The binder in this run covered a patch on a sulfurtransferase from Gammaproteobacteria, where a proline-rich loop lies beside a short helix near the end of the chain. The patch mixes nonpolar side chains, exposed backbone and several acidic residues.

The target sequence: MTADIAFDAYGFLTDPEAWNEEVAQAIAEKLGLGRLTEDHWNIIGYVREHYLKTGAIHPPEEICHRFHLDKRCIWQLFKGPLELWKVAGLPYPGAEAYTYMADMEPPA

The starting binder, a 68-residue minibinder: SEKIKEAEELLEKLLEALEKLGEGKVDAKEVNDAFFRAYRYIKRNLPPDDKKEYERKAYKLYKELISQ

Modelled complex:
Amino acid sequence: MTADIAFDAYGFLTDPEAWNEEVAQAIAEKLGLGRLTEDHWNIIGYVREHYLKTGAIHPPEEICHRFHLDKRCIWQLFKGPLELWKVAGLPYPGAEAYTYMADMEPPA
Amino acid sequence: SEKIKEAEELLEKLLEALEKLGEGKVDAKEVNDAFFRAYRYIKRNLPPDDKKEYERKAYKLYKELISQ
Repeated sequence: MTADIAFDAYGFLTDPEAWNEEVAQAIAEKLGLGRLTEDHWNIIGYVREHYLKTGAIHPPEEICHRFHLDKRCIWQLFKGPLELWKVAGLPYPGAEAYTYMADMEPPA
Repeated sequence: SEKIKEAEELLEKLLEALEKLGEGKVDAKEVNDAFFRAYRYIKRNLPPDDKKEYERKAYKLYKELISQ
């Protein structure tokens, strides 16, 4: 039985268990990211695992540091934190987290 | 300064949310809301010297959620 792929009014996947790499790649193409690389997949997996386990939303700088990447890696790889969240197939994160993801500018 | 005082108040609300989470009274979204409200205020409003200090403080508190 295949899961329904449904997005909420904000464009987030409503059922994180419906996510797979084909869904992620399709979202990435729609966002203009092109083919996802190993760095993309590593970050996506990290974010999904920790959010689904703990509810934690890791700031971009912490993610980039963990993977030994430039401090701007989320903007370089995903165009921003909001795009990362969408590609990772995670649900609406709450009003303050959404505002943070949508409005945050890359570090200089 | 008044901006430092506001940052301190936002961190206190984050601590309160973490305490309530440990008591089962709120979920992770409440802690996330408190964290990102504080984190965004600090990044946008504090001068550079204070920004680094308060970002570290906020993240140290938030690590409690991350480590659960």

The binder's second helix lay across both target features, from Gly55 to Glu61 in the loop and from Glu96 to Tyr100 in the helix. Its third helix ran along the loop. Every structure and verdict here comes from computation, with no affinity measured. Each round altered the best design so far, called the parent.

## Round 1: positions 35 and 59

With tyrosine in place of the binder's Phe35 and leucine in place of its Tyr59, the design scored above the start and became the parent. The ring at 35 traded the target's Pro59 for Tyr100, while the smaller leucine only grazed target Pro59 and Glu62. Nearby, binder Tyr62 settled against that proline and binder Lys63 formed a salt bridge with that glutamate. Neither change could be credited alone.

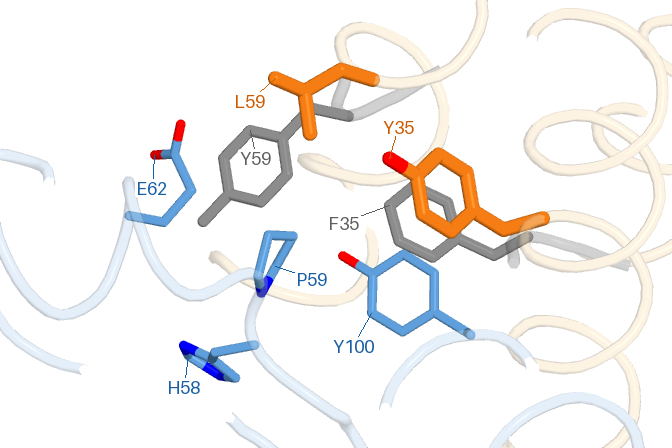
Tyrosine at 35 and leucine at 59 near the target's His58, Pro59, Glu62 and Tyr100, with old side chains gray, new ones orange and target residues blue. The close-ups each come from a single predicted structure, whose polar contacts are dashed; the discussion ignores those that don't recur across predictions.

## Round 2: position 66

Leucine in place of the binder's Ile66 was predicted to bind better, and it was kept. Both side chains rested on the target's His58 and Pro59, so the contacts did not explain the gain. Leucine branches farther from the backbone and generally suits a helix better, which may have helped.

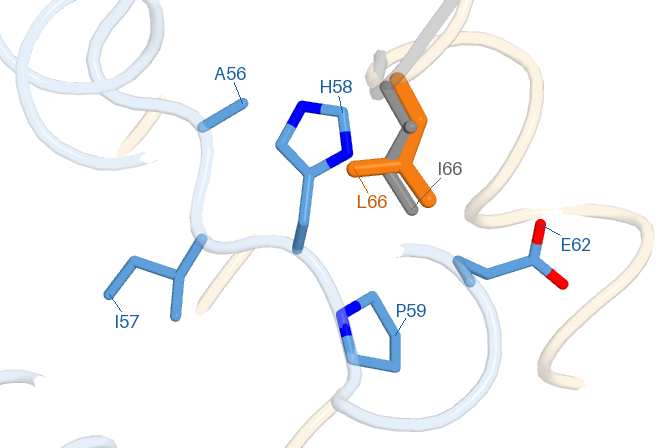
Leucine in place of Ile66, beside the target's Ala56, His58 and Pro59.

## Round 3: positions 37 and 44

Lysine in place of both Arg37 and Arg44 on the binder scored below the parent and was dropped. The arginines had made salt bridges with the target's Glu96 and Asp103, respectively. Lys37 still leaned on Glu96 but without the bridge, and Lys44 found no lasting partner. Lysine keeps the charge but lacks arginine's broad hydrogen-bonding tip, a possible reason for the lost bridges.

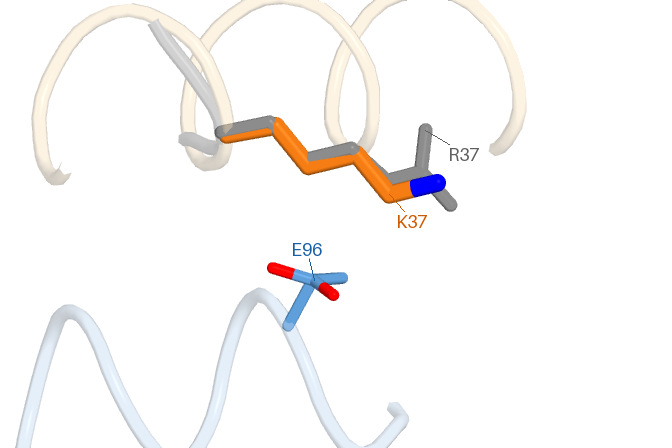
Lysine in place of Arg37, with the target's Glu96.

## Round 4: positions 65 and 66

Tyrosine in place of the binder's Leu65, together with methionine in place of Leu66, was expected to make a much weaker binder. The parent stayed. Tyr65 added a hydrogen bond to the backbone of target Thr54, and Met66 reached Ala56 as well as His58 and Pro59. Binder Tyr62, however, lost its contact with the proline. The longer side chains may have disturbed the helix's fit along the loop.

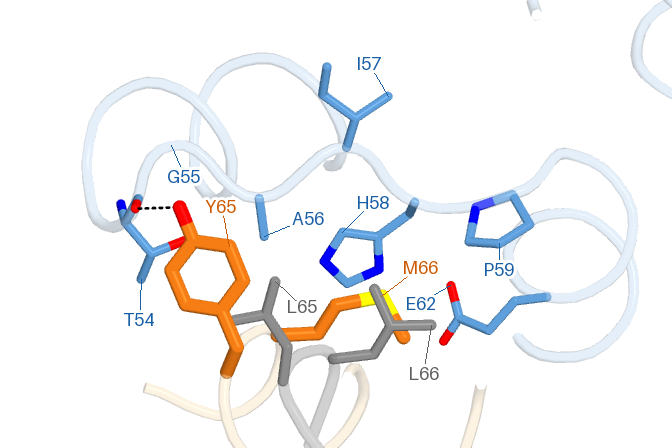
Tyrosine at 65 and methionine at 66, along the target's loop region from Thr54 to Glu62.

## Round 5: positions 37 and 40

The design with asparagine in place of the binder's Arg37 and glutamine in place of Arg40 scored far below the parent and was set aside. Both arginines had formed salt bridges with the target's Glu96. Asn37 hardly reached it, and Gln40 hydrogen-bonded to the backbone of target Thr99 instead. Removing two positive charges beside an acidic residue probably cost more than that bond could return.

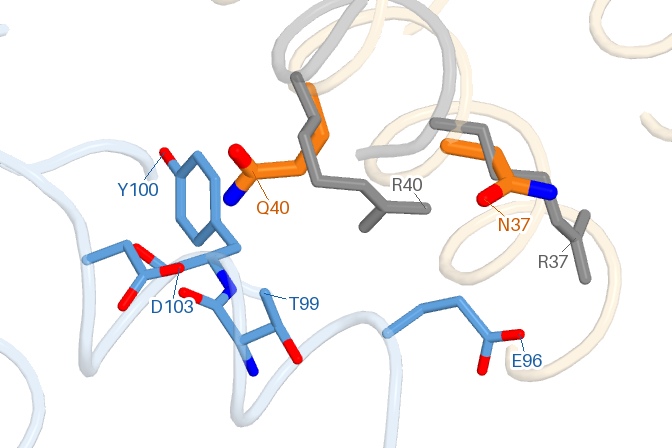
Asparagine at 37 and glutamine at 40, near the target's Glu96, Thr99 and Asp103.

## Round 6: positions 29 and 39

Glutamine in place of the binder's Lys29 and methionine in place of Tyr39 were together predicted to improve binding, and both carried forward. Where lysine had only brushed the target's Pro93, glutamine hydrogen-bonded to its backbone. Met39 kept the contact with target Tyr100 and gave up Met104.

Neighbors adjusted too: binder Tyr35, Arg40 and Lys43 came to rest on target Pro59, Thr99 and Tyr100, respectively, while binder Arg44 lost its bridge to Asp103. The gain could have come from either change.

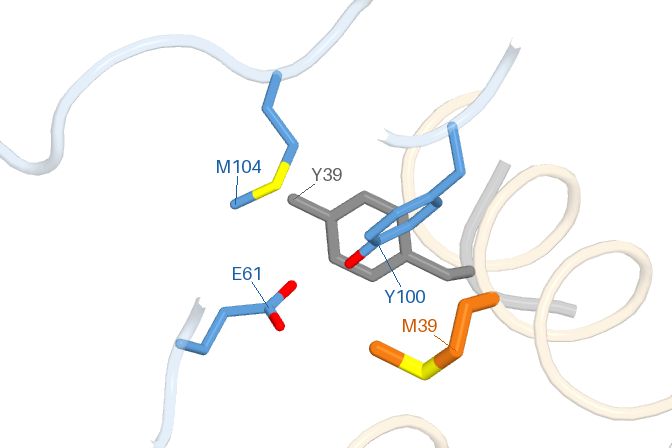
Methionine in place of Tyr39, with the target's Glu61, Tyr100 and Met104.

## Round 7: position 59

Alanine in place of the binder's Leu59 was predicted to bind worse, so leucine stayed. It had been lying against the target's Pro59 and Glu62, and alanine's methyl group held on to neither. New contacts elsewhere on the third helix did not compensate, suggesting that this position needed enough bulk to reach the loop.

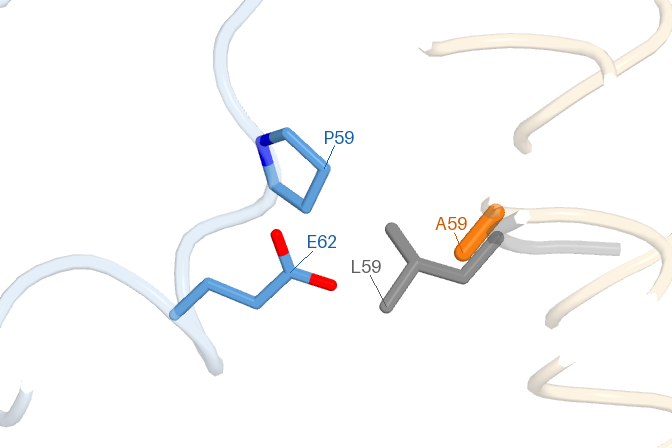
Alanine in place of Leu59, opposite the target's Pro59 and Glu62.

## Round 8: position 37

Lysine in place of the binder's Arg37, this time alone, scored about level with the parent, which was retained. Again lysine touched the target's Glu96 without forming the salt bridge, so that bridge appeared dispensable. This hinted that position 44 lay behind the loss in round 3, although the parent had changed since then.

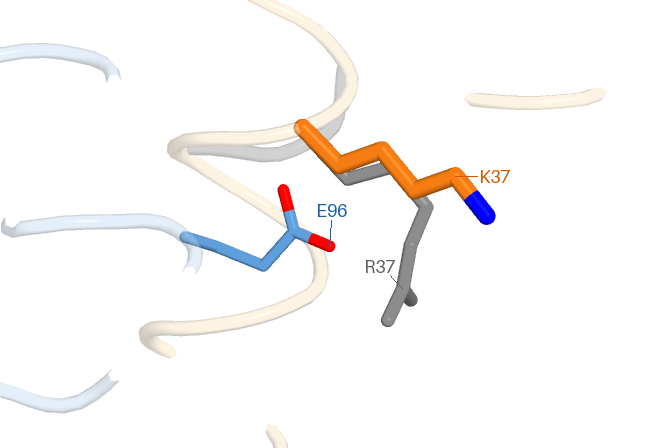
Lysine in place of Arg37, next to the target's Glu96.

## Round 9: position 37

With methionine in place of the binder's Arg37, predicted binding was far worse, and the change was discarded. Methionine still lay against the target's Glu96, but binder Asp33 lost contact with that residue, and binder Tyr35 and Leu59 both came away from target Pro59. Methionine is about as long as lysine but uncharged, so the likeliest reading was that positive charge mattered here even without a direct salt bridge.

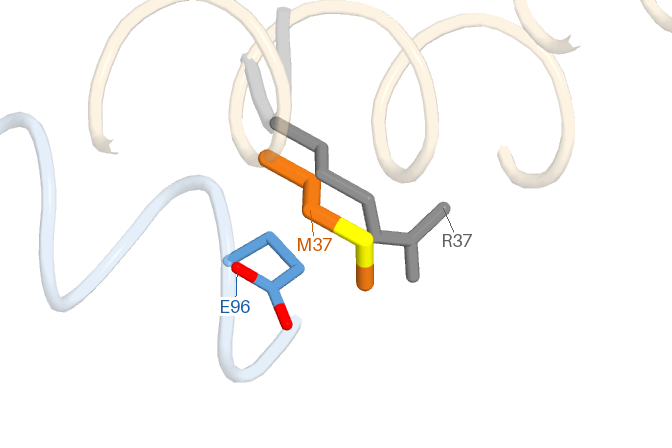
Methionine in place of Arg37, beside the target's Glu96.

## Round 10: positions 2, 5 and 62

Proline in place of the binder's Glu2, glutamate in place of Lys5 and phenylalanine in place of Tyr62 gave a design that scored above the parent and succeeded it. Positions 2 and 5, on the first helix, had no stable target contact before or after.

Tyr62 had hydrogen-bonded to the backbone of target Ile57. Phenylalanine, lacking the hydroxyl, lay against Ile57 and Pro59, while binder Asn32 picked up a bond to Ile57's backbone. That exchange may have suited the loop, though effects from the distant changes could not be excluded.

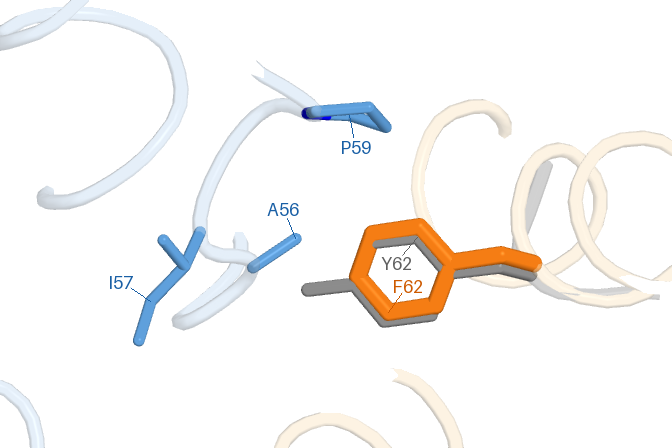
Phenylalanine in place of Tyr62, with the target's Ala56, Ile57 and Pro59.

## Round 11: positions 36 and 66

Methionine in place of the binder's Phe36 and glutamine in place of Leu66 were expected to weaken binding sharply, and neither was kept. Met36 touched the same target residues as the ring had: Ile57, Glu96, Ala97 and Tyr100. Gln66 left target His58 and Pro59 for His50, and binder Tyr35 swapped the proline for a hydrogen bond to Glu61. A flexible chain may have filled the space at 36 less well, or a polar amide may have suited the loop poorly.

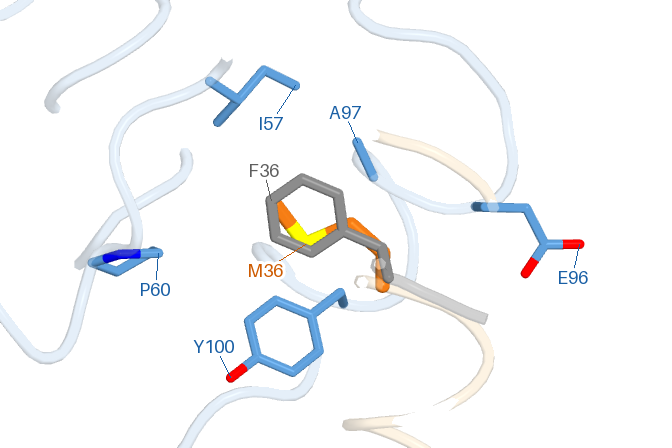
Methionine in place of Phe36, among the target's Ile57, Glu96, Ala97 and Tyr100.

## Round 12: positions 32 and 59

Threonine in place of the binder's Asn32, paired with glutamine in place of Leu59, scored far below the parent and went no further. The variant could not be placed reliably on the target, leaving its contacts unknown. In the parent, Asn32 had hydrogen-bonded to the backbone of target Gly55 and Ile57, and Leu59 had covered target Pro59 and Glu62. Shortening the first and making the second polar may have loosened two holds on one loop.

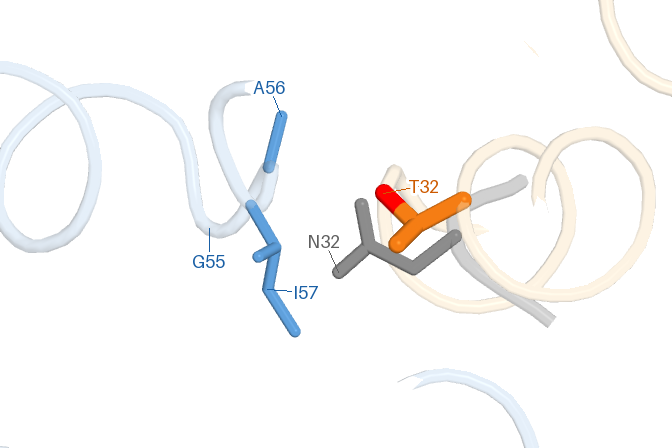
Threonine in place of Asn32, near the target's Gly55, Ala56 and Ile57.

## Round 13: positions 32 and 40

A variant with glutamine in place of the binder's Asn32 and tyrosine in place of Arg40 was predicted to bind much worse, leaving the parent unchanged. Gln32 kept the backbone bond to target Ile57 but not the one to Gly55. Tyr40 added contacts with target Tyr100 and Asp103, including a hydrogen bond to the latter.

Meanwhile binder Ala28, Gln29 and Tyr35 lost their holds on target Gly55, Pro93 and Pro59, respectively. Glutamine's extra carbon may have nudged the helix away, though the bulky, uncharged tyrosine could also have been responsible.

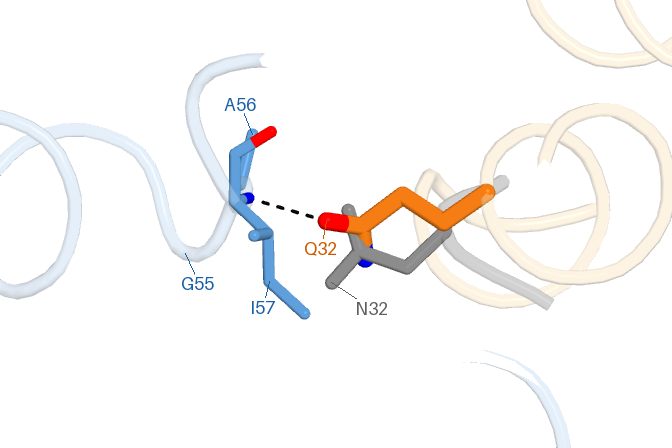
Glutamine in place of Asn32, with the target's Gly55, Ala56 and Ile57.

## Round 14: position 59

Phenylalanine in place of the binder's Leu59 was expected to be the stronger binder, and this design became the parent. Its partners were still the target's Pro59 and Glu62. A flat aromatic ring often stacks well on proline, so the gain plausibly came from a better fit to the same surface. The starting tyrosine also had a ring, but was never compared with leucine in isolation.

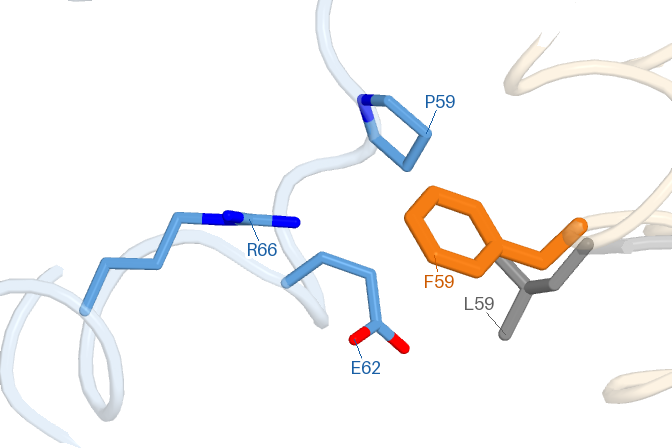
Phenylalanine in place of Leu59, near the target's Pro59, Glu62 and Arg66.

## Round 15: position 59

Histidine in place of the binder's Phe59 scored below the parent and was not adopted. It stayed against the target's Glu62 but lost Pro59, and binder Leu66 slipped off target Ala56. The smaller, more polar ring seemed a poorer cover for the proline.

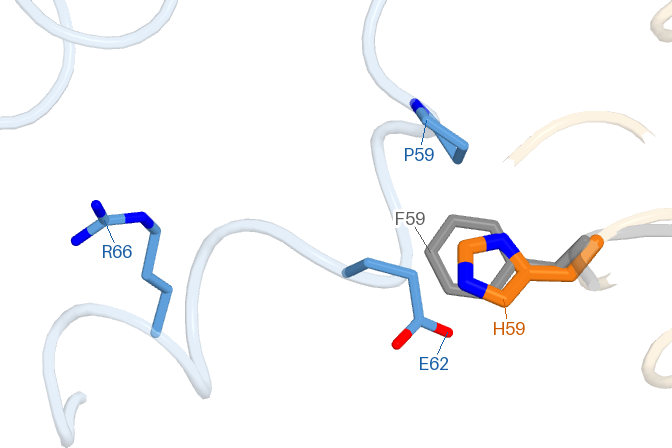
Histidine in place of Phe59, near the target's Pro59, Glu62 and Arg66.

## Round 16: positions 28, 29 and 66

Glutamine in place of the binder's Ala28, leucine in place of Gln29 and tyrosine in place of Leu66 scored far below the parent and were rejected. No trustworthy binding arrangement emerged, so any explanation was tentative. Ala28 had sat against the target's Gly55, and Leu66 against His50, Ala56 and His58, where larger side chains might crowd. Leucine's side chain also could not reproduce a hydrogen bond from Gln29 to target Pro93.

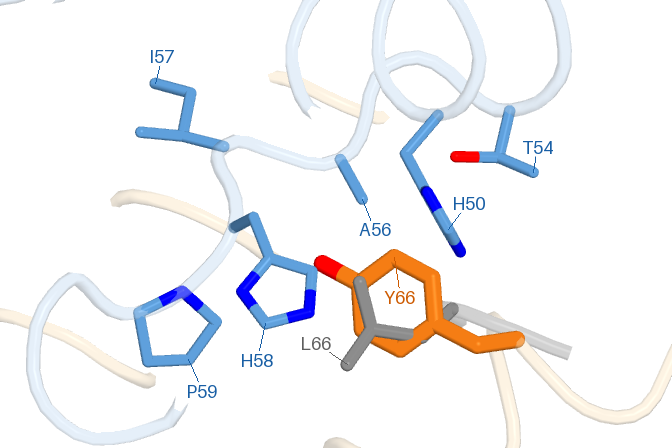
Tyrosine in place of Leu66, overlaid on the parent's pose near the target's His50, Ala56 and His58.

## The design and its target

The best design came from round 14. It scored far above the start, with a confidently predicted interface, and carried Pro2, Glu5, Gln29, Tyr35, Met39, Phe59, Phe62 and Leu66.

Its sequence: SPKIEEAEELLEKLLEALEKLGEGKVDAQEVNDAYFRAMRYIKRNLPPDDKKEYERKAFKLFKELLSQ

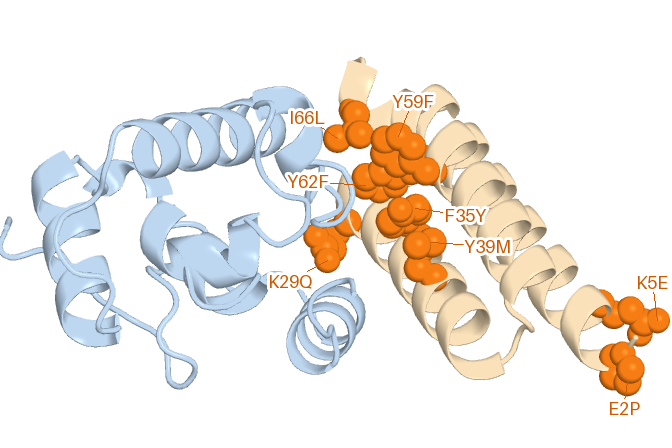
The final complex, with the target pale blue, the binder pale orange and side chains that differ from the start as orange spheres.

The predictions favored nonpolar cover for the target's loop from Ala56 to Pro59, supplied by the binder's Phe59, Phe62 and Leu66 alongside Tyr35. Single changes supported phenylalanine at 59 and leucine at 66. They also favored a positive charge at binder position 37, facing target Glu96, where arginine and lysine scored alike.

Support for the rest came only from combined changes. The preferred design kept Phe36 between the target's Ile57 and Tyr100, with Met39 on that tyrosine and Arg40 on Thr99. It used short Asn32 to bond to the loop's backbone, Gln29 to reach target Pro93 and small Ala28 against Gly55.

The predictions argued against a neutral residue at 37 and a small or polar one at 59, and less directly against replacing Asn32, Phe36 or Leu66. Extra hydrogen bonds were a poor guide, since several low-scoring variants gained one while losing their hold on the target's Pro59.